# Tuning an antibody Fv against FliJ

The target is FliJ, a flagellar export protein from Paracoccaceae.

Target sequence: MKDRRLRQLLVLTDLIRDRSLENLRRAAAERDLTRALIAGLEAPPASDLPALAAAQVALSYQRWADERRRELNMQLARQMVSVAQRQAEARLAFGRAEVLHRLATPGRR

The binder is an antibody Fv with a heavy and a light chain.

Starting sequences: VH: QITLKESGPTLVKPTQTLTLTCTVSGFSLTDNGVNWIRQPPGKALEWLGVILFIGGKAYNAAFMSRLTITKDNSKNQVVLTMNNMDPVDTATYYCARATGPVVLSPFDYWGQGTLVTVSS VL: DIQMTQSPSSLSASVGDRVTITCKASQDITYNLAWYQQKPGKAPKLLIYDVIFRATGVPDRFSGSGYGTDFTFTISSLQPEDIATYFCQQYKSSPATFGQGTKLEIK

In silico complex, binder last:
């Protein structure tokens, strides 16, 4: 009876650990996407326009890109907090699973 | 309140020229590009082209030879002209606002569309 | 031209279900991917742009993920008003191209 309950607890703890690692992976992927978007704003779009019209488009692009960069930096800051939180959750879940597995090992010191 | 509305004939005979007008409100054509997109019945959307805020144009190469997009900033109007219409050009035609000062973008506001039928 | 292929072409789900739709690009489009909702007889409505960003007023049950060629659109908890056709758009390379759509129905 106690052995059955321990095995059930091990399964649950391992599922919680695995979920926390997946949550961390997903949060990190969103952060990395936002970094790629920010980096992509450095190159203005190519155009076949005369020099004066091309300069006007480039100026409009820079204003738009500056505002977009501000928005993305705000999102990136939130994502960095989320990644740190998922990291802390994963460390805790991993530590709990490790302790429980040690307790379930017969005759260990 | 941002709106776009397509207007023009709903029936065109083969070989005739289609002219559609997109009237916009709530934003300026001096700050925003406008795209034309069509949807044949039961098929995917097809991008036709864009006119940028400064009047520069880009067209889908498949339609380039018979397609012209123009605008009048003071009238808030963008005009699509498509020559030599064929029954396969039967579709709902939409105008839509670009989300940035670029040729390729998502479209954040759309007109309700106008069905254009091309038949004898 | 970059071909956008959606899967599935149609699906039926119950209110409260998690719904997943995929979109595959024939070439690398990095993050230049948007998702639209289109109800019968209506114009498309922009839901998601740049893969993960919700357009203004779009509920947070709608989300996207992916990069490069493989993209996923998710409705976390299906609502009755979500009956529509959903499709993706790439805006990396001219001409802009759209997926063929996924028709979503409620059981």
């Amino acid at each position: 009876m106690k052995d059955r309950r321990l095995r059930q607890l091990l399964v649950l703890t391992d599922l919680i650990r695995d979920r926390s690692l997946e949550n961390l992976r997903r949060a990190a992927a969103e952060r990395d996407l936002t970094r790629a978007l920010i980096a992509g704003l450095e190159a203005p779009p190519a155009s076949d326009l005369p020099a004066l019209a091309a300069a006007q488009v480039a100026l409009s692009y820079q204003r738009w890109a500056d505002e977009r960069r501000r928005e993305l930096n705000m999102q990136l800051a939130r994502q960095m907090v989320s990644v740190a939180q998922r990291q802390a959750e994963a460390r805790l879940a991993f530590g709990r699973a490790e302790v429980l597995h040690r307790l379930a090992t017969p005759g260990r010191r | 309140q941002i709106t776009l509305k397509e207007s023009g004939p709903t029936l065109v005979k083969p070989t005739q020229t289609l002219t559609l007008t997109c009237t916009v409100s709530g934003f300026s054509l001096t700050d925003n590009g406008v795209n034309w997109i069509r949807q044949p019945p039961g098929k995917a959307l097809e991008w036709l082209g864009v006119i940028l805020f400064i009047g520069g144009k880009a067209y889908n190469a498949a339609f380039m030879s018979r397609l012209t997009i123009t605008k009048d900033n003071s009238k808030n109007q963008v005009v699509l002209t498509m020559n030599n219409m064929d029954p396969v050009d039967t579709a709902t035609y939409y105008c839509a606002r670009a989300t940035g000062p670029v040729v390729l973008s998502p479209f954040d506001y759309w007109g309700q569309g106008t069905l254009v039928t091309v038949s004898s | 031209d970059i071909q956008m292929t959606q899967s599935p072409s149609s699906l039926s789900a119950s209110v409260g279900d998690r719904v997943t739709i995929t979109c595959k690009a024939s070439q690398d489009i990095t993050y230049n991917l948007a998702w639209y909702q289109q109800k019968p007889g209506k114009a498309p409505k922009l839901l998601i742009y740049d893969v993960i960003f919700r357009a203004t007023g779009v509920p947070d049950r709608f989300s996207g993920s992916g990069y490069g060629t493989d993209f996923t659109f998710t409705i976390s908890s299906l609502q009755p008003e979500d009956i529509a056709t959903y499709f993706c758009q790439q805006y990396k390379s001219s001409p802009a191209t759209f997926g063929q759509g996924t028709k979503l129905e409620i059981k």

The site on FliJ is mostly helical. The light chain starts out over target L33, L37 and R68, while the heavy chain meets the stretch from target A53 to W64 and the loop residue P45. Residues are numbered sequentially along each chain, without an antibody numbering scheme.

All structures and binding outcomes here are computed, and none has been measured. Each design is compared with its parent, the best design so far, and its edits carry forward only if it improves on that parent.

Design 1. Does heavy P101M qualify as an improvement? Result: It doesn't; predicted binding goes down. In the parent, this CDR-H3 proline rests against target S60 and W64. The methionine variant cannot be placed reliably, so its contacts are unknown. Proline restricts the backbone, and may hold the loop in a shape that suits the helix.

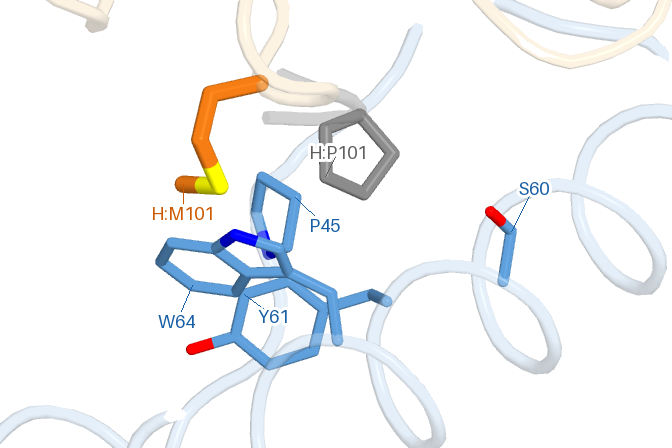
Heavy P101M laid onto the parent's pose, with the old side chain gray, the new one orange, and target P45, S60, Y61 and W64 blue. These views use one predicted model apiece and draw its polar contacts as dashes; the description keeps to bonds found in a majority of the models.

Design 2. Does heavy F53P + light Y49L + light D50G improve affinity? Result: No, predicted affinity drops sharply. In the parent, heavy F53 touches target S60, light Y49 grazes target R68, and light D50 forms a salt bridge with that arginine while lying against target L37. No dependable pose emerges for the variant. Glycine cannot keep the salt bridge, but any of the three edits could be at fault.

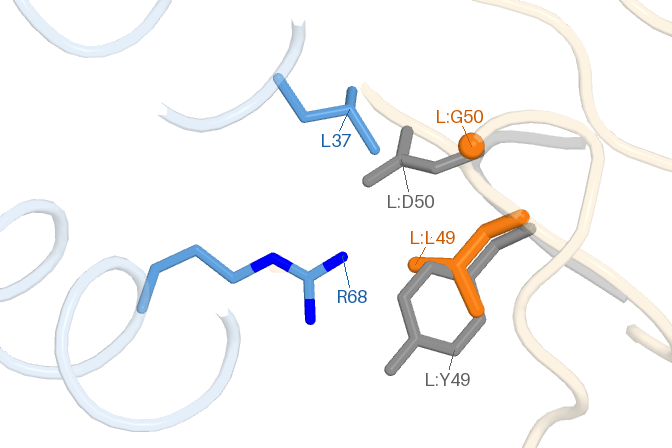
Light D50G + light Y49L, with target L37 and R68.

Design 3. Is light I52V tolerated without loss of affinity? Result: No, much of the predicted affinity is lost. The CDR-L2 isoleucine sits against target L33, and valine is just one carbon smaller. It may be too short to cover that hydrophobic spot, though the variant's pose is too uncertain to confirm this.

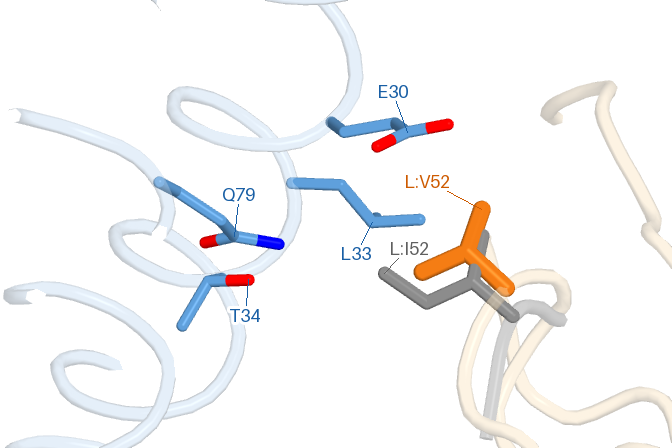
Light I52V, with target E30, L33, T34 and Q79.

Design 4. What does heavy P101N + light V51I do to binding? Result: It impairs predicted binding. The parent's heavy P101 contacts target S60 and W64, and its light V51 contacts target L33. The new side chains have no reliable placement. Losing the proline may hurt as in design 1, but the bulkier isoleucine could also contribute.

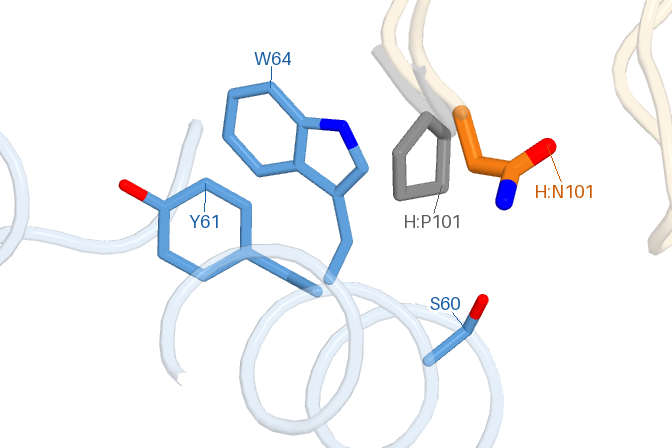
Heavy P101N laid onto the parent's pose, with target S60, Y61 and W64.

Design 5. Could heavy I54V weaken the interaction? Result: Unlikely; it is predicted to strengthen it. This CDR-H2 side chain trades contacts with target A53 and V57 for one with Q56. The smaller branched residue may simply sit more comfortably against the helix. This design becomes the parent.

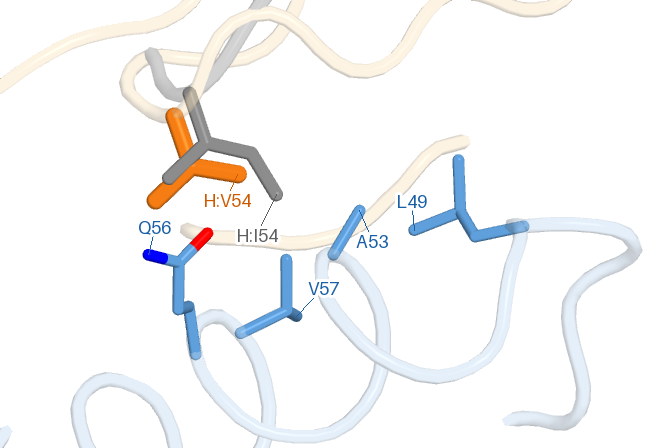
Heavy I54V, with target L49, A53, Q56 and V57.

Design 6. Does heavy V54A + light F53S earn a place by improving binding? Result: It doesn't; computed binding falls. Heavy A54 still reaches target Q56. Light S53 gives up the ring's packing against target L37, L72 and Q75 for a hydrogen bond to R68. Light Y49 also gains a bond to that arginine, while light I52 loses contact with target E30. The new bonds may not repay the lost packing, although neither edit is tested alone.

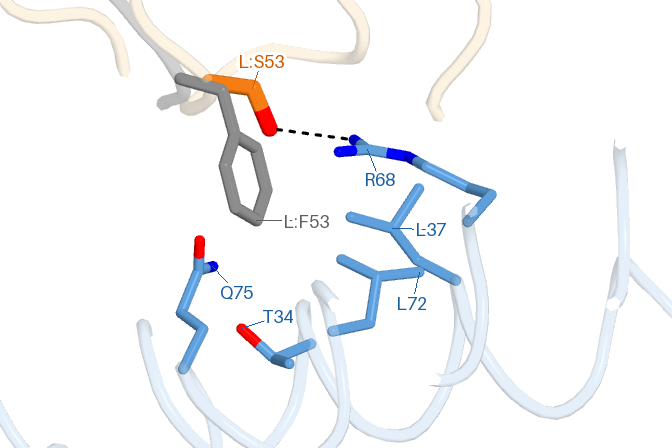
Light F53S, with target L37, R68, L72 and Q75.

Design 7. Does light F53N raise affinity for the target? Result: No, predicted affinity is about steady. Asparagine replaces the ring's contacts with target L37, L72 and Q75 by a hydrogen bond to Q75, and light Y31 loses touch with target L33. A well-placed amide seems to be worth about as much as the ring here. The parent stays.

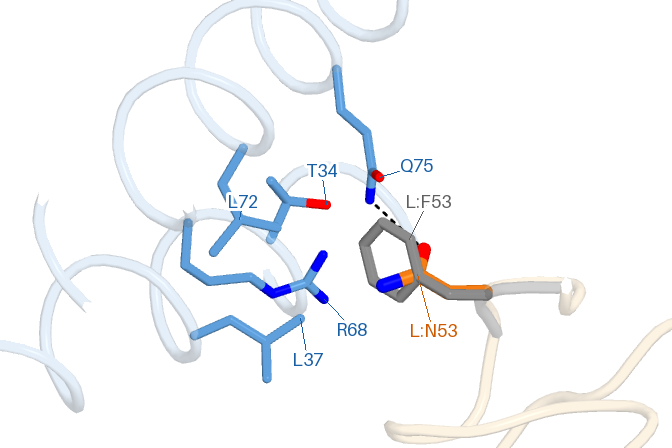
Light F53N, with target L37, R68, L72 and Q75.

Design 8. Is heavy F53I + heavy A58S + light F53N tolerated? Result: Yes, and predicted affinity even improves. Light N53 again hydrogen-bonds to target Q75. Heavy I53 only brushes target S60, where phenylalanine packs in the parent, and heavy S58 just reaches target D48, whereas alanine has no lasting contact. Since light F53N alone is neutral, the heavy edits probably contribute, but these faint contacts don't explain how. All three edits carry forward.

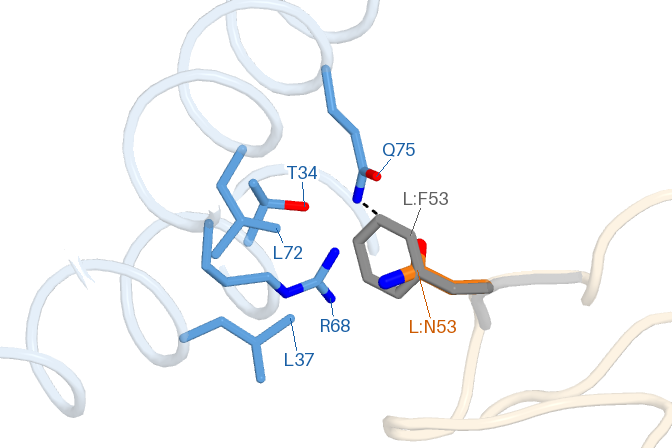
Light F53N in design 8, with target T34, L37, R68, L72 and Q75.

Design 9. How does heavy I53L + heavy V54L + light D50M affect binding? Result: It severely impairs modelled binding. In the parent, heavy I53 skims target S60, heavy V54 meets target Q56, and light D50 pairs with target R68. The variant has no trustworthy pose. Uncharged methionine cannot form the salt bridge, a plausible cost that cannot be separated from the effect of the two leucines.

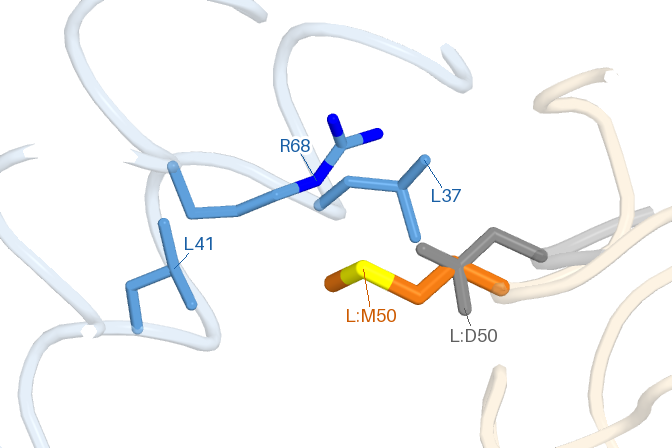
Light D50M, with target L37, L41 and R68.

Design 10. Could heavy L52G + light V51I + light N53V weaken the interaction? Result: Yes, it is expected to weaken it greatly. Light V53 cannot keep the hydrogen bond to target Q75 and makes only glancing contacts, while light I51 stays on target L33. Heavy G52 loses the leucine's faint contacts with target L49 and V57. Elsewhere, heavy I53 and V54 settle onto target V57, the latter leaving Q56, and light Y31 leaves target A36. The lost bond and a more flexible CDR-H2 may both matter.

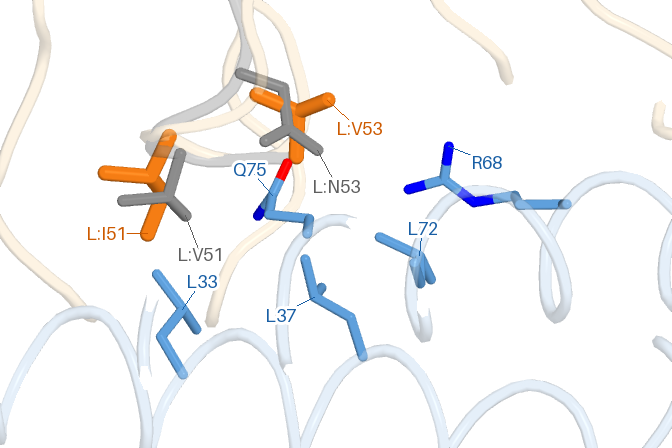
Light N53V + light V51I, with target L33, L37, R68, L72 and Q75.

Design 11. Does heavy G55D + heavy T99D + heavy F107L qualify as a gain? Result: It doesn't; predicted binding is flat. Heavy positions 55 and 107 make no lasting target contact before or after, and heavy 99 only grazes target W64 either way. Heavy I53 and V54 pick up packing against target V57, without evident benefit. The edited positions seem peripheral, and the parent stays.

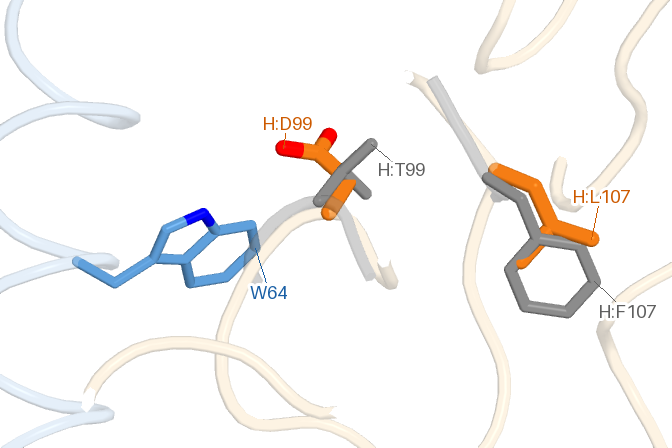
Heavy T99D + heavy F107L, with target W64.

Design 12. Does heavy V54I improve affinity? Result: No, computed affinity drops. Isoleucine touches target A53, Q56 and V57, where valine touches only Q56. This reversal agrees with design 5: wider contact need not mean a better fit, and the extra carbon may crowd the helix.

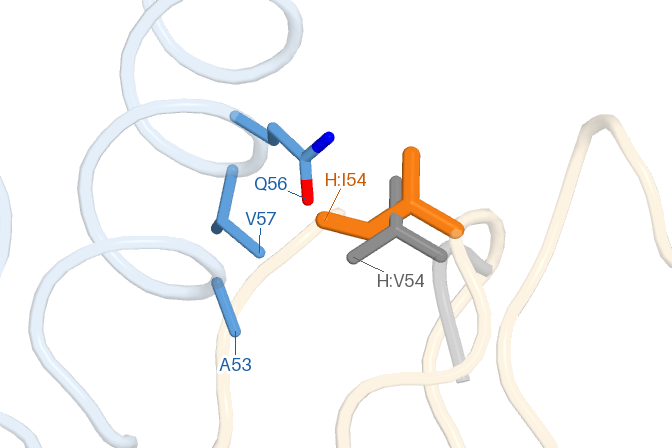
Heavy V54I, with target A53, Q56 and V57.

Design 13. Can the binder take heavy T99D + light I52Q + light K92R without losing affinity? Result: Yes, with predicted affinity about unchanged. Light Q52 keeps the isoleucine's packing against target E30 and L33, and adds hydrogen bonds to T34 and the E30 backbone. Heavy 99 still skims target W64, and light 92 still has no steady contact. The cost of stripping water from an amide may offset its new bonds. These edits are not kept.

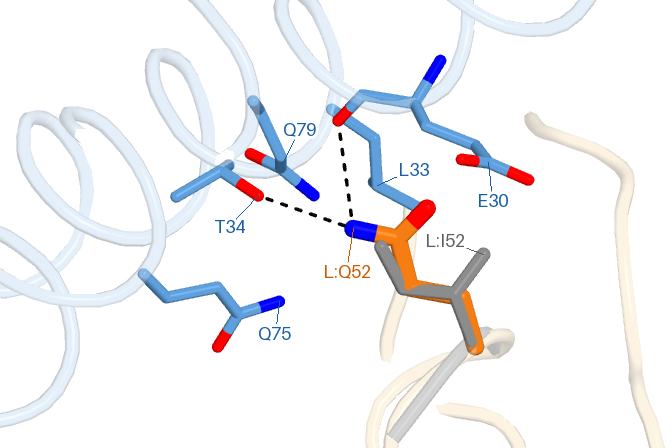
Light I52Q, with target E30, L33 and T34.

Design 14. What does light Y31F do to binding? Result: It impairs predicted binding. Either ring lies against target A36 and L37, so the contacts don't explain the drop. The only chemical difference is the hydroxyl, which appears useful at this CDR-L1 position.

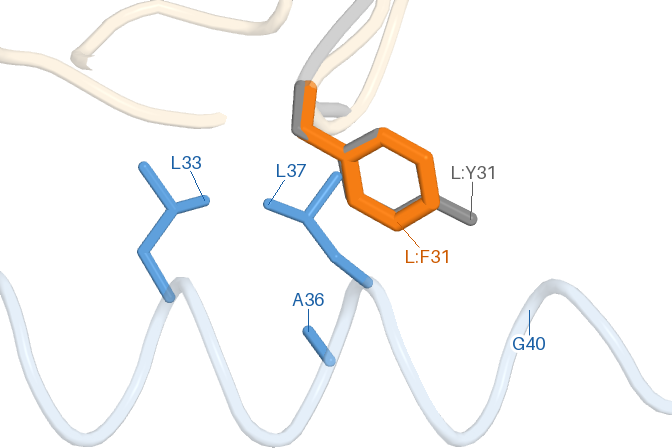
Light Y31F, with target L33, A36, L37 and G40.

Design 15. Could heavy G100R + light I52M weaken the interaction? Result: Unlikely; it is predicted to strengthen it. Heavy R100 lies against target W64, which glycine hardly reaches, although it brings a positive charge near target R68. Light M52 keeps contact with target E30 and L33 and adds T34. Light N53 gains a hydrogen bond to target R68, while heavy P101 loses contact with target Y61. Both long, flexible side chains may fill space better, but neither is tested alone. Both carry forward.

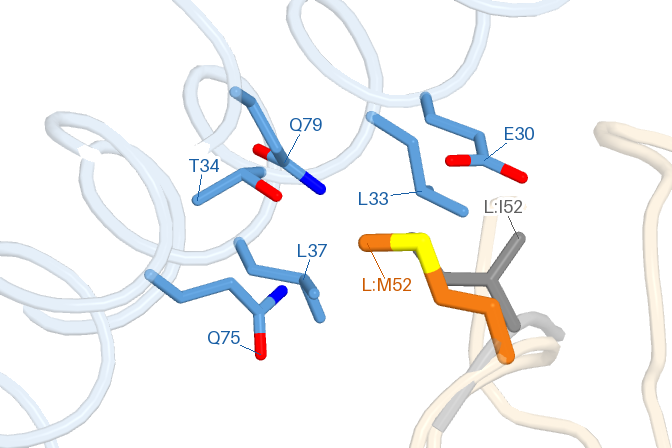
Light I52M, with target E30, L33, T34 and L37.

Design 16. Does heavy R100Y + heavy V102E + light Y49K make the cut? Result: It doesn't; predicted binding falls steeply. Heavy Y100 keeps target W64 and also packs against R68. Heavy E102 leaves the valine's place at target P45 and Y61 for V57, and light K49 loses the tyrosine's contact with target R68. Heavy V54 shifts from target Q56 to V57, heavy P101 leaves target S60, and light N53 loses its bond to target R68. A charge at a hydrophobic spot and a lysine near an arginine are both plausible causes.

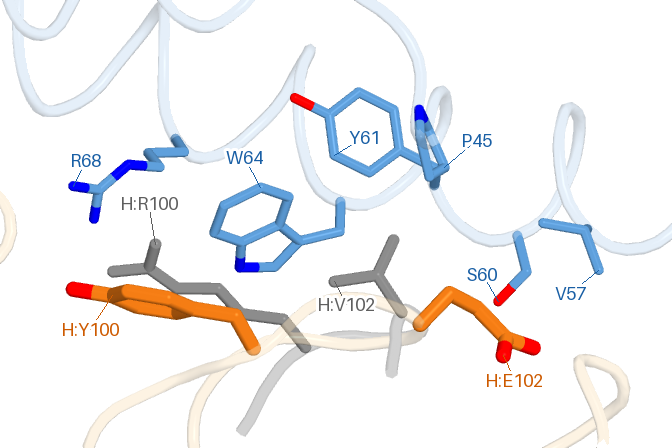
Heavy V102E + heavy R100Y, with target P45, V57, Y61, W64 and R68.

Design 17. Does light M52Y increase affinity? Result: No, modelled affinity drops. Tyrosine keeps the packing against target E30 and L33, swaps packing at T34 for Q75, and hydrogen-bonds to T34, Q75 and Q79. The contacts alone don't account for the loss. A rigid ring may fit this spot less easily than methionine.

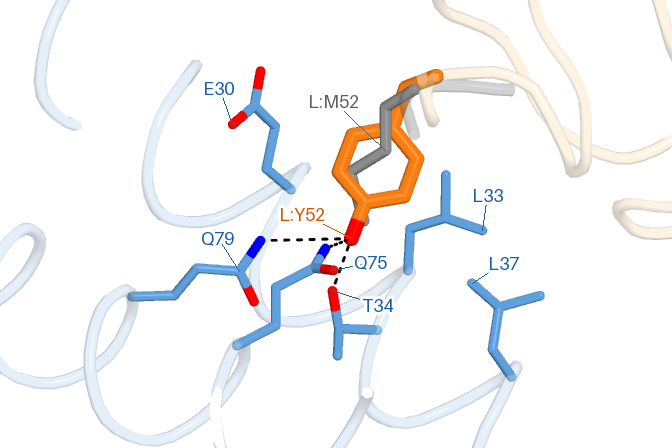
Light M52Y, with target E30, L33, T34, Q75 and Q79.

Design 18. Is light Y49R + light D50Y + light M52F tolerated? Result: No, the predicted loss of affinity is large. In the parent, light Y49 and D50 both engage target R68, and light M52 covers target E30, L33 and T34. The variant cannot be positioned with confidence. Removing the arginine's acidic partner while adding a positive charge nearby probably hurts, and the ring at light 52 may add to the cost.

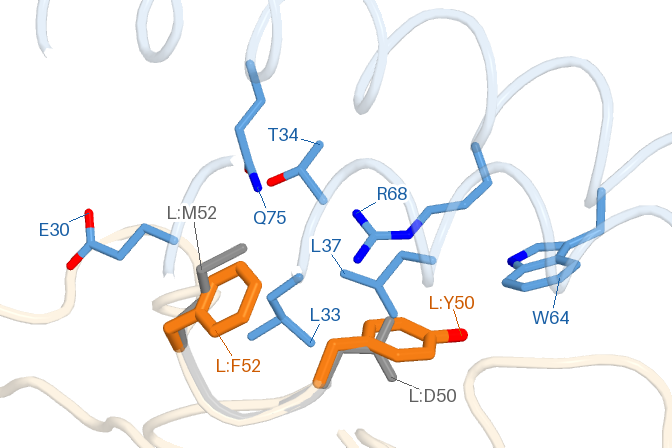
Light M52F + light D50Y laid onto the parent's pose, with target E30, L33, T34, L37 and R68.

The best overall is design 15, which carries heavy F53I + I54V + A58S + G100R and light I52M + F53N. It is predicted to bind far better than the start, and its interface is modelled with confidence.

Final sequences: VH: QITLKESGPTLVKPTQTLTLTCTVSGFSLTDNGVNWIRQPPGKALEWLGVILIVGGKSYNAAFMSRLTITKDNSKNQVVLTMNNMDPVDTATYYCARATRPVVLSPFDYWGQGTLVTVSS VL: DIQMTQSPSSLSASVGDRVTITCKASQDITYNLAWYQQKPGKAPKLLIYDVMNRATGVPDRFSGSGYGTDFTFTISSLQPEDIATYFCQQYKSSPATFGQGTKLEIK

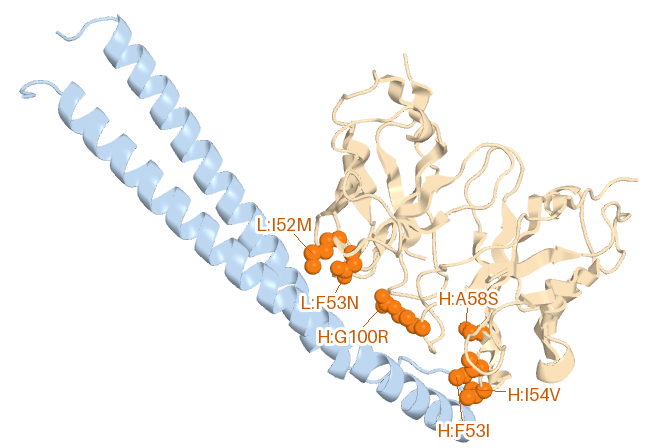
The final complex, with the target pale blue, the binder pale orange and side chains that differ from the start as orange spheres.

What does FliJ want from a binder? On the light chain, the predictions favor hydrophobic cover for target L33 and L37, supplied by Y31, V51, M52 and framework Y67, with tyrosine preferred to phenylalanine at 31. Light 52 seems to suit a long, flexible side chain, since valine and tyrosine each fall short of their parents. Target R68 is held by light Y49, the acid of light D50 and the amide of light N53, which also bonds to target Q75. Every design that replaces light D50 fares far worse, though always alongside other edits.

On the heavy chain, the predictions favor valine over isoleucine at 54 beside target Q56, and proline at 101 against target S60 and W64. The best design also sets heavy R100 against target W64 and hydrophobic heavy V102 against target P45 and Y61. The predictions argue against removing heavy P101 or light D50 and, less certainly, against a positive charge at light 49 or an acid at heavy 102. Extra contacts or hydrogen bonds alone are no reason to expect tighter binding.